Mutating a minibinder against an adaptin-like protein

The target is a clathrin/coatomer adaptor adaptin-like N-terminal domain-containing protein from candidate-phyla bacteria, possibly a single domain of it. The site spans helices and adjoining loops, and mixes hydrophobic with charged side chains.

Target sequence: MDTIKECFEMILQGRMDDSRRAARLVRKLVYCSGVKGKYEDIQNLVKDAPEVYNKISEDWRRENFVVVVSVVYFLHDREAEPDFLFPWFFQLLQHPNGVIRYATVRMLSHELGPLSVYNRIPGFKTDGLTIFKTETS

Starting binder, 73 residues: SMREEAERVLRELKRVFEELVRVFPKTKEKDEKVFKRAVRIINRYIEKGEYEKAAKLAEDIIAHYRRLIRAAQ

The starting binder engages mainly through its second and third helices, which cover target Phe86, Pro87 and Phe90 and reach the target's acidic Glu81, Asp83 and Glu111. All structures and effects on binding here are computed predictions, not measurements. Each mutant is built on the baseline, meaning the best design so far.

With R40E in place, the target is predicted to be engaged far worse than by the starting baseline. Binder Arg40, on helix 2, only grazes target Asp83, and glutamate keeps no stable contact. The pose shifts, and binder Asp60 and Arg67 lose their hydrogen bonds to target Gln94. Repulsion from the acidic patch is a plausible cause.

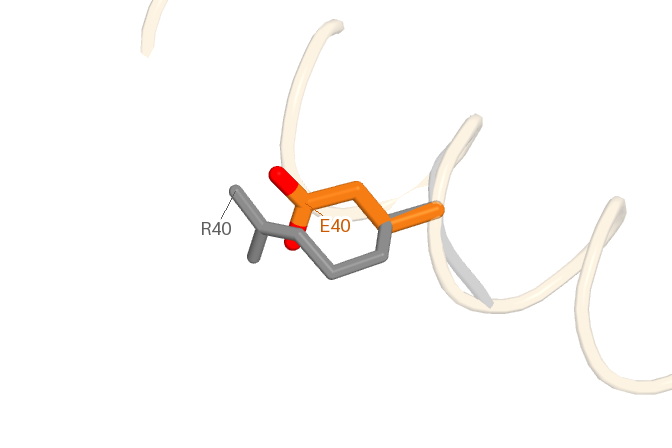
R40E, with the old binder overlaid on the new pose; close-ups show old side chains gray, new ones orange and target residues blue, though none is near enough here. Each close-up shows one of several predicted models, with close polar atoms joined by dashes; the text goes by what most predictions agree on, which may be fewer bonds.

When L57M is introduced into the baseline, predicted binding is weakened. Binder Leu57, on helix 3, rests against target Pro87 and Phe90, whereas methionine trades Phe90 for Phe86. The pose shifts, and new salt bridges from binder Arg37 and Arg40 to target Glu81 do not compensate. Leucine's branched shape may fit better.

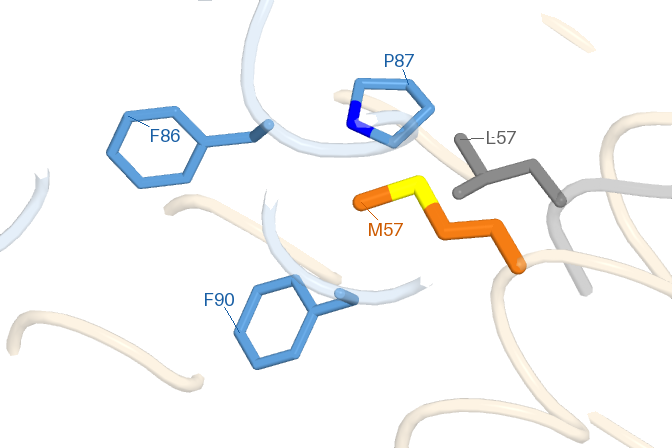
L57M beside target Phe86, Pro87 and Phe90.

For the R37M and A71S mutant, the computed strength of binding shrinks sharply. Binder Arg37, on helix 2, lies against target Phe86 and forms salt bridges with Asp83 and Glu111, while binder Ala71, on helix 3, has no lasting contact. The mutant cannot be placed reliably. Losing the charge is the likelier cause, though neither mutation is tested alone.

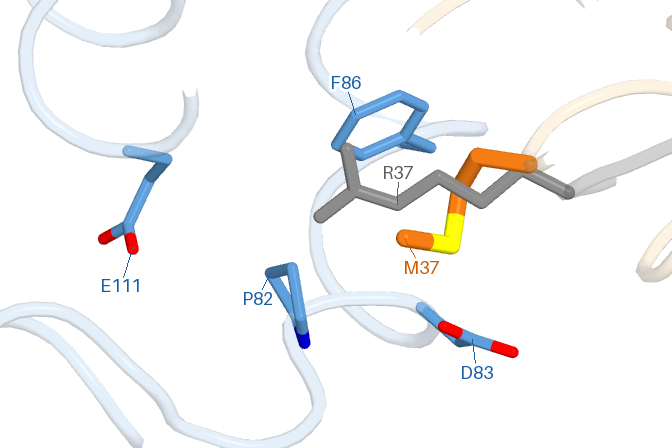
R37M with target Pro82, Asp83, Phe86 and Glu111.

According to the prediction, the H64S and R67S mutant binds far worse than the baseline. On helix 3, binder His64 contacts target Phe90 and Leu93, and binder Arg67 hydrogen-bonds to target Gln94. No dependable pose emerges with the serines, which are probably too short to replace these contacts. Their separate effects are unknown.

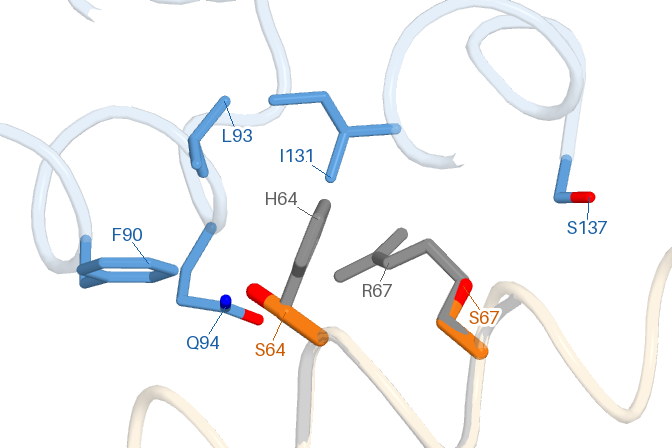
H64S and R67S overlaid on the earlier pose, with target residues including Phe90, Leu93 and Gln94.

With F24W and V34I in place, the target is predicted to be engaged better than by the baseline. Binder loop residue 24 moves from target Thr130 to Arg120. On helix 2, binder Ile34 keeps valine's contact with target Phe90 and adds Phe86 and Leu112. The pose shifts, bringing binder Leu68 against target Ile121. The larger side chains may fill the interface more fully, though neither earns the credit alone. Both mutations enter the baseline.

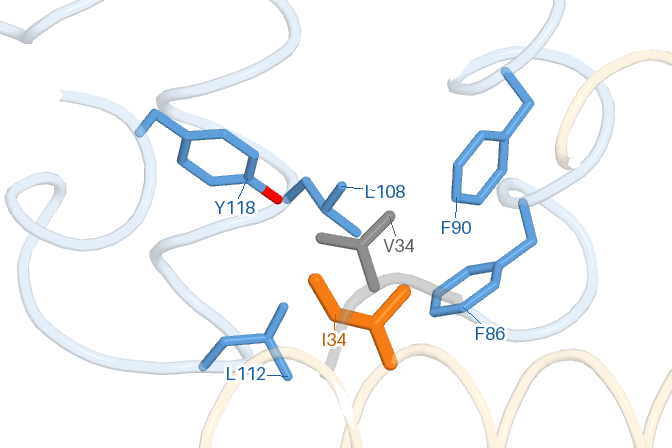
V34I among target Phe86, Phe90, Leu108, Leu112 and Tyr118.

When I61Y is introduced, modelled binding is greatly weakened. Binder Ile61, on helix 3, sits against target Phe90, and with tyrosine the binder has no trustworthy placement. A bulky ring with a hydroxyl probably does not fit this hydrophobic contact.

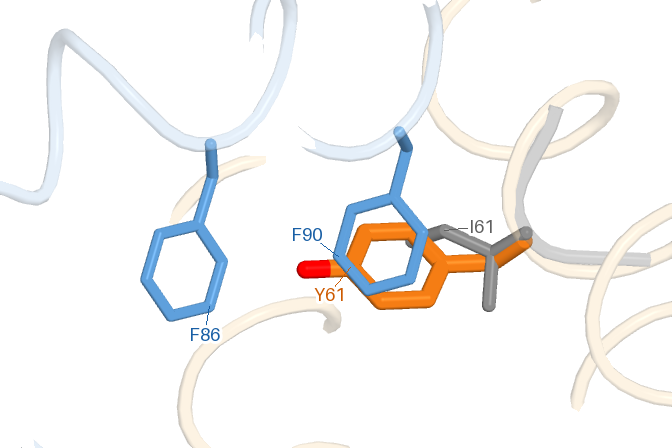
I61Y overlaid on the earlier pose, with target Phe86 and Phe90.

For the L68F mutant, the expected strength of binding falls steeply. Binder Leu68, late in helix 3, touches target Ile121, and phenylalanine keeps that contact while adding target Tyr118. The contacts do not explain the loss, but they show that touching more residues need not improve a design.

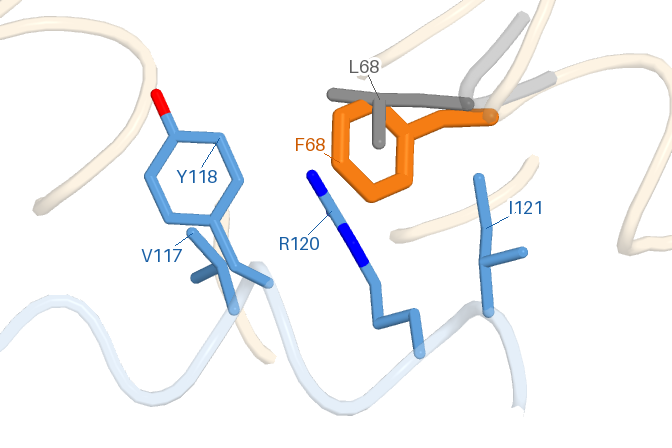
L68F near target Val117, Tyr118, Arg120 and Ile121.

The prediction has the Y45L mutant binding worse than the baseline. Binder Tyr45, on helix 2, lies against target Pro87. Leucine makes no persistent contact, and the pose shifts. Aromatic rings often stack well on proline, and the shorter leucine probably cannot reach it.

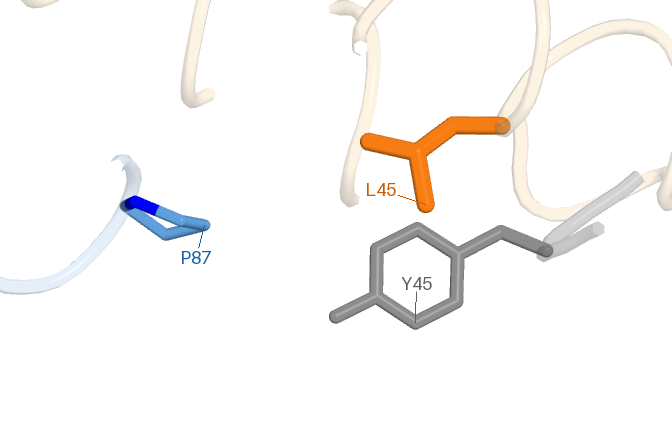
Y45L beside target Pro87.

With T27E in place, the modelled binder engages the target better than the baseline does. Binder Thr27, in the loop before helix 2, touches target Val117. Glutamate instead hydrogen-bonds to target Ser116 and lies along Arg120, where its reach and negative charge plausibly suit the polar, basic surroundings. Binder Ile34 gains contact with target Leu115, while binder His64 leaves target Phe90. T27E joins F24W and V34I in the baseline.

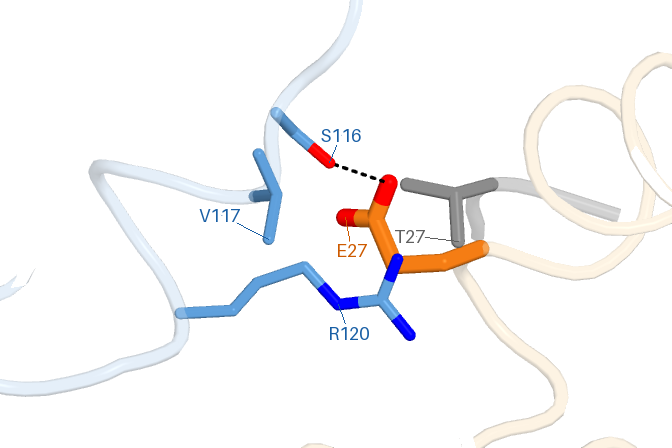
T27E with target Ser116, Val117 and Arg120.

When L57Q is introduced into this baseline, predicted binding is much weakened. Glutamine touches target Pro87 and Phe90 just as leucine does, but burying a polar amide there is probably costly. Contacts also disappear elsewhere: binder Glu27, Ile34 and Tyr45 part from target Ser116, Leu115 and Pro87, respectively.

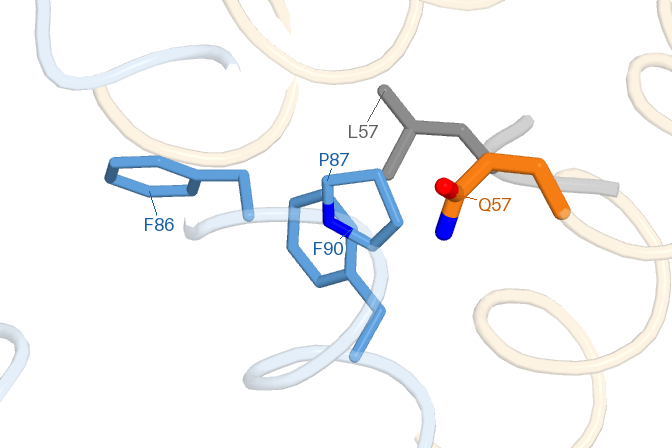
L57Q beside target Phe86, Pro87 and Phe90.

For the E27D mutant, the computed strength of binding shrinks. The shorter aspartate keeps the binder loop's hydrogen bond to target Ser116 and its contact with Arg120, even adding a salt bridge to the latter. Binder Lys33 also gains contact with target Leu112. These apparent gains leave the decline unexplained, and glutamate stays.

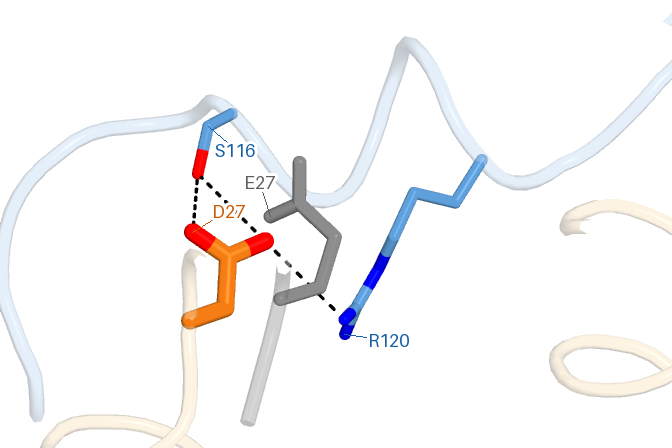
E27D with target Ser116 and Arg120.

According to the prediction, the K30R and R37E mutant binds far worse than the baseline. On helix 2, binder Lys30 only brushes target Pro114 and Ser116, whereas binder Arg37 pairs with target Asp83 and rests on Phe86. The mutant's pose is uncertain. Charge reversal beside an acid is the likelier cause, consistent with the earlier mutant lacking Arg37, although both carry a second mutation.

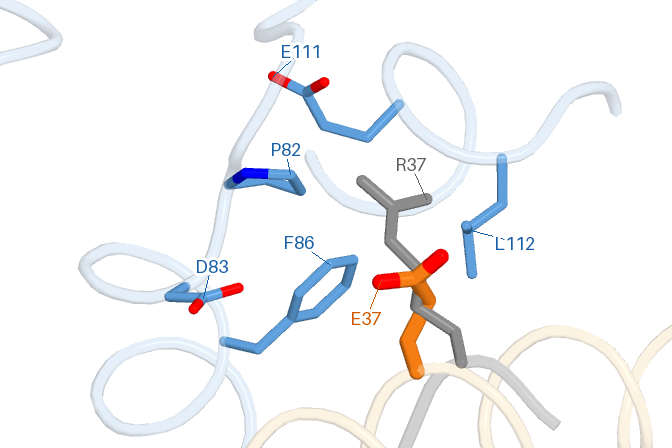
R37E with target Pro82, Asp83, Phe86, Glu111 and Leu112.

With L57R in place, the target is expected to be engaged far worse than by the baseline. Binder Leu57 covers target Pro87 and Phe90, and arginine yields no reliable arrangement of the complex. Together with methionine and glutamine, this suggests that the position needs leucine's shape and tolerates polarity especially poorly.

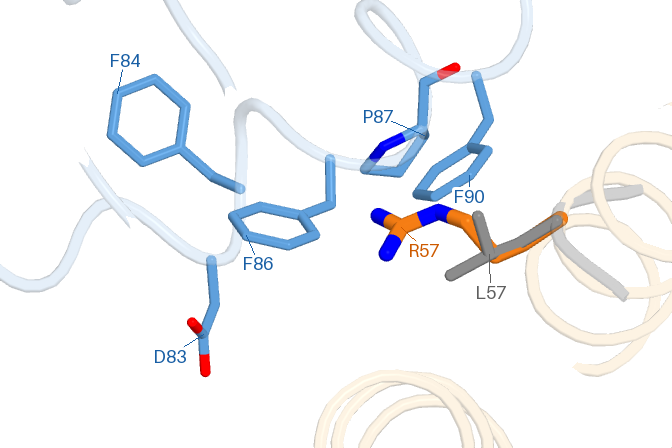
L57R overlaid on the earlier pose, with target Asp83, Phe84, Phe86, Pro87 and Phe90.

When R40Y is introduced, computed binding is greatly weakened. In the current baseline, binder Arg40 forms a salt bridge with target Asp83, which tyrosine merely skims. Binder Lys30 gains contact with target Leu115, while binder Ala71 loses target Ile121. Since acidic and neutral replacements both fare badly, positive charge probably matters at position 40.

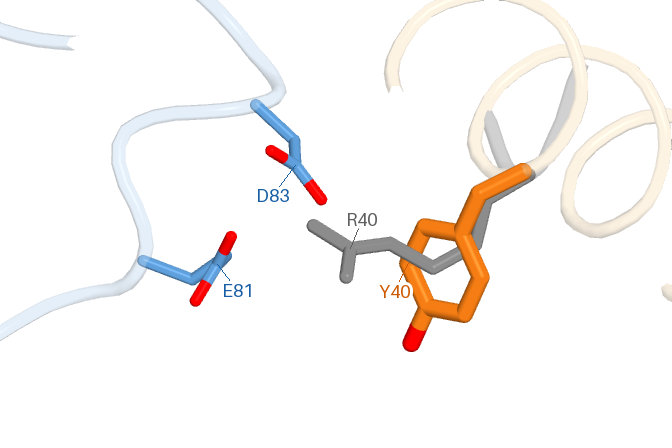
R40Y near target Glu81 and Asp83.

For the R44Y and A63E mutant, the predicted strength of binding drops sharply. Binder Arg44, on helix 2, forms a salt bridge with target Glu81, whereas tyrosine meets target Phe90 and Leu93 in a different pose. On helix 3, binder Ala63 lightly touches target Gln94, and glutamate has no stable partner. The lost salt bridge may help set the binder's orientation, but the mutations are not separated.

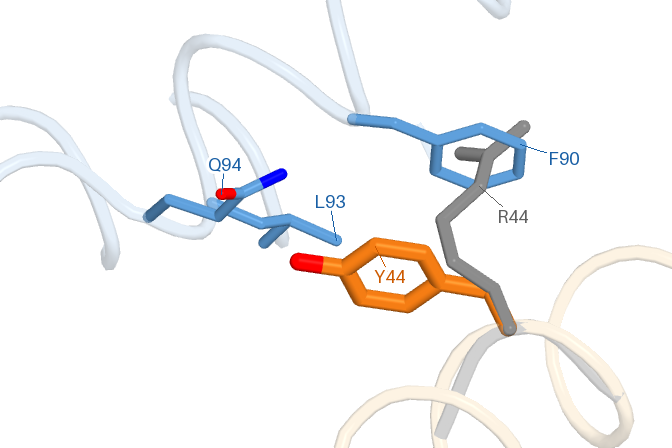
R44Y, with the old binder overlaid on the new pose, beside target Phe90, Leu93 and Gln94.

The prediction has the L20F and I34V mutant binding worse than the baseline. Binder Leu20, on helix 1, grazes target Arg120, and phenylalanine holds no contact. Binder Val34 keeps target Phe90 but exchanges Leu115 for Leu112. Binder His64 regains target Phe90, while binder Leu68 loses target Arg120. The result fits a preference for the larger isoleucine at position 34, although L20F could also be responsible.

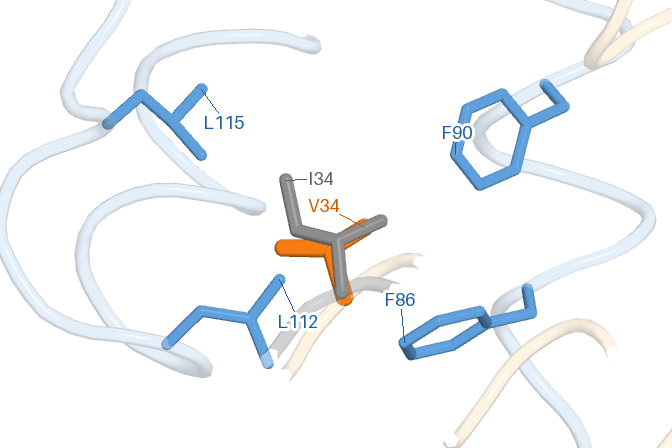
I34V among target Phe86, Phe90, Leu112 and Leu115.

The best design carries F24W, V34I and T27E. It is predicted to bind far better than the start, and its interface is modelled with confidence.

Final sequence: SMREEAERVLRELKRVFEELVRVWPKEKEKDEKIFKRAVRIINRYIEKGEYEKAAKLAEDIIAHYRRLIRAAQ

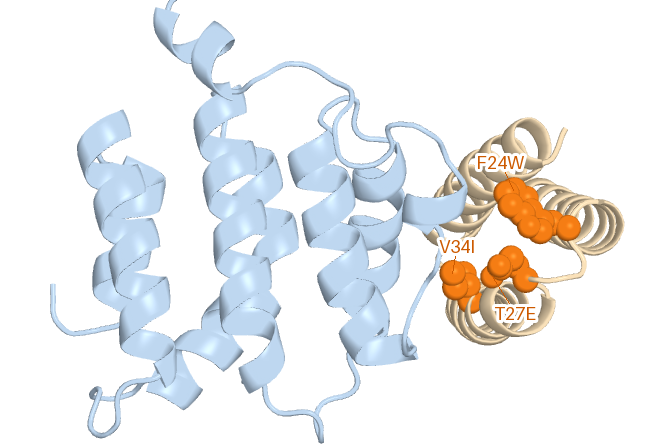
The final complex, with the target pale blue, the binder pale orange and side chains that differ from the start as orange spheres.

The predictions favor a hydrophobic center over target Phe86, Pro87 and Phe90, supplied by branched aliphatic side chains at binder Ile34, Ile41, Leu57 and Ile61 and an aromatic ring at Tyr45. Beside it they favor positive charge, with binder Arg37 and Arg40 facing target Asp83, and binder Arg44 facing target Glu81.

On the other flank, the favored design sets binder Trp24 and the acidic Glu27 and Asp31 against target Arg120, with the glutamate also hydrogen-bonding to target Ser116. Binder His64 covers target Leu93 and Val117, and binder Leu68 and Ala71 meet target Ile121.

The predictions argue against replacing the binder's arginines at the acidic patch, putting methionine or polar residues at 57, or placing aromatic rings at 61 or 68. They also disfavor removing the ring at 45, shortening the acid at 27, and trimming 64 and 67 together to serine.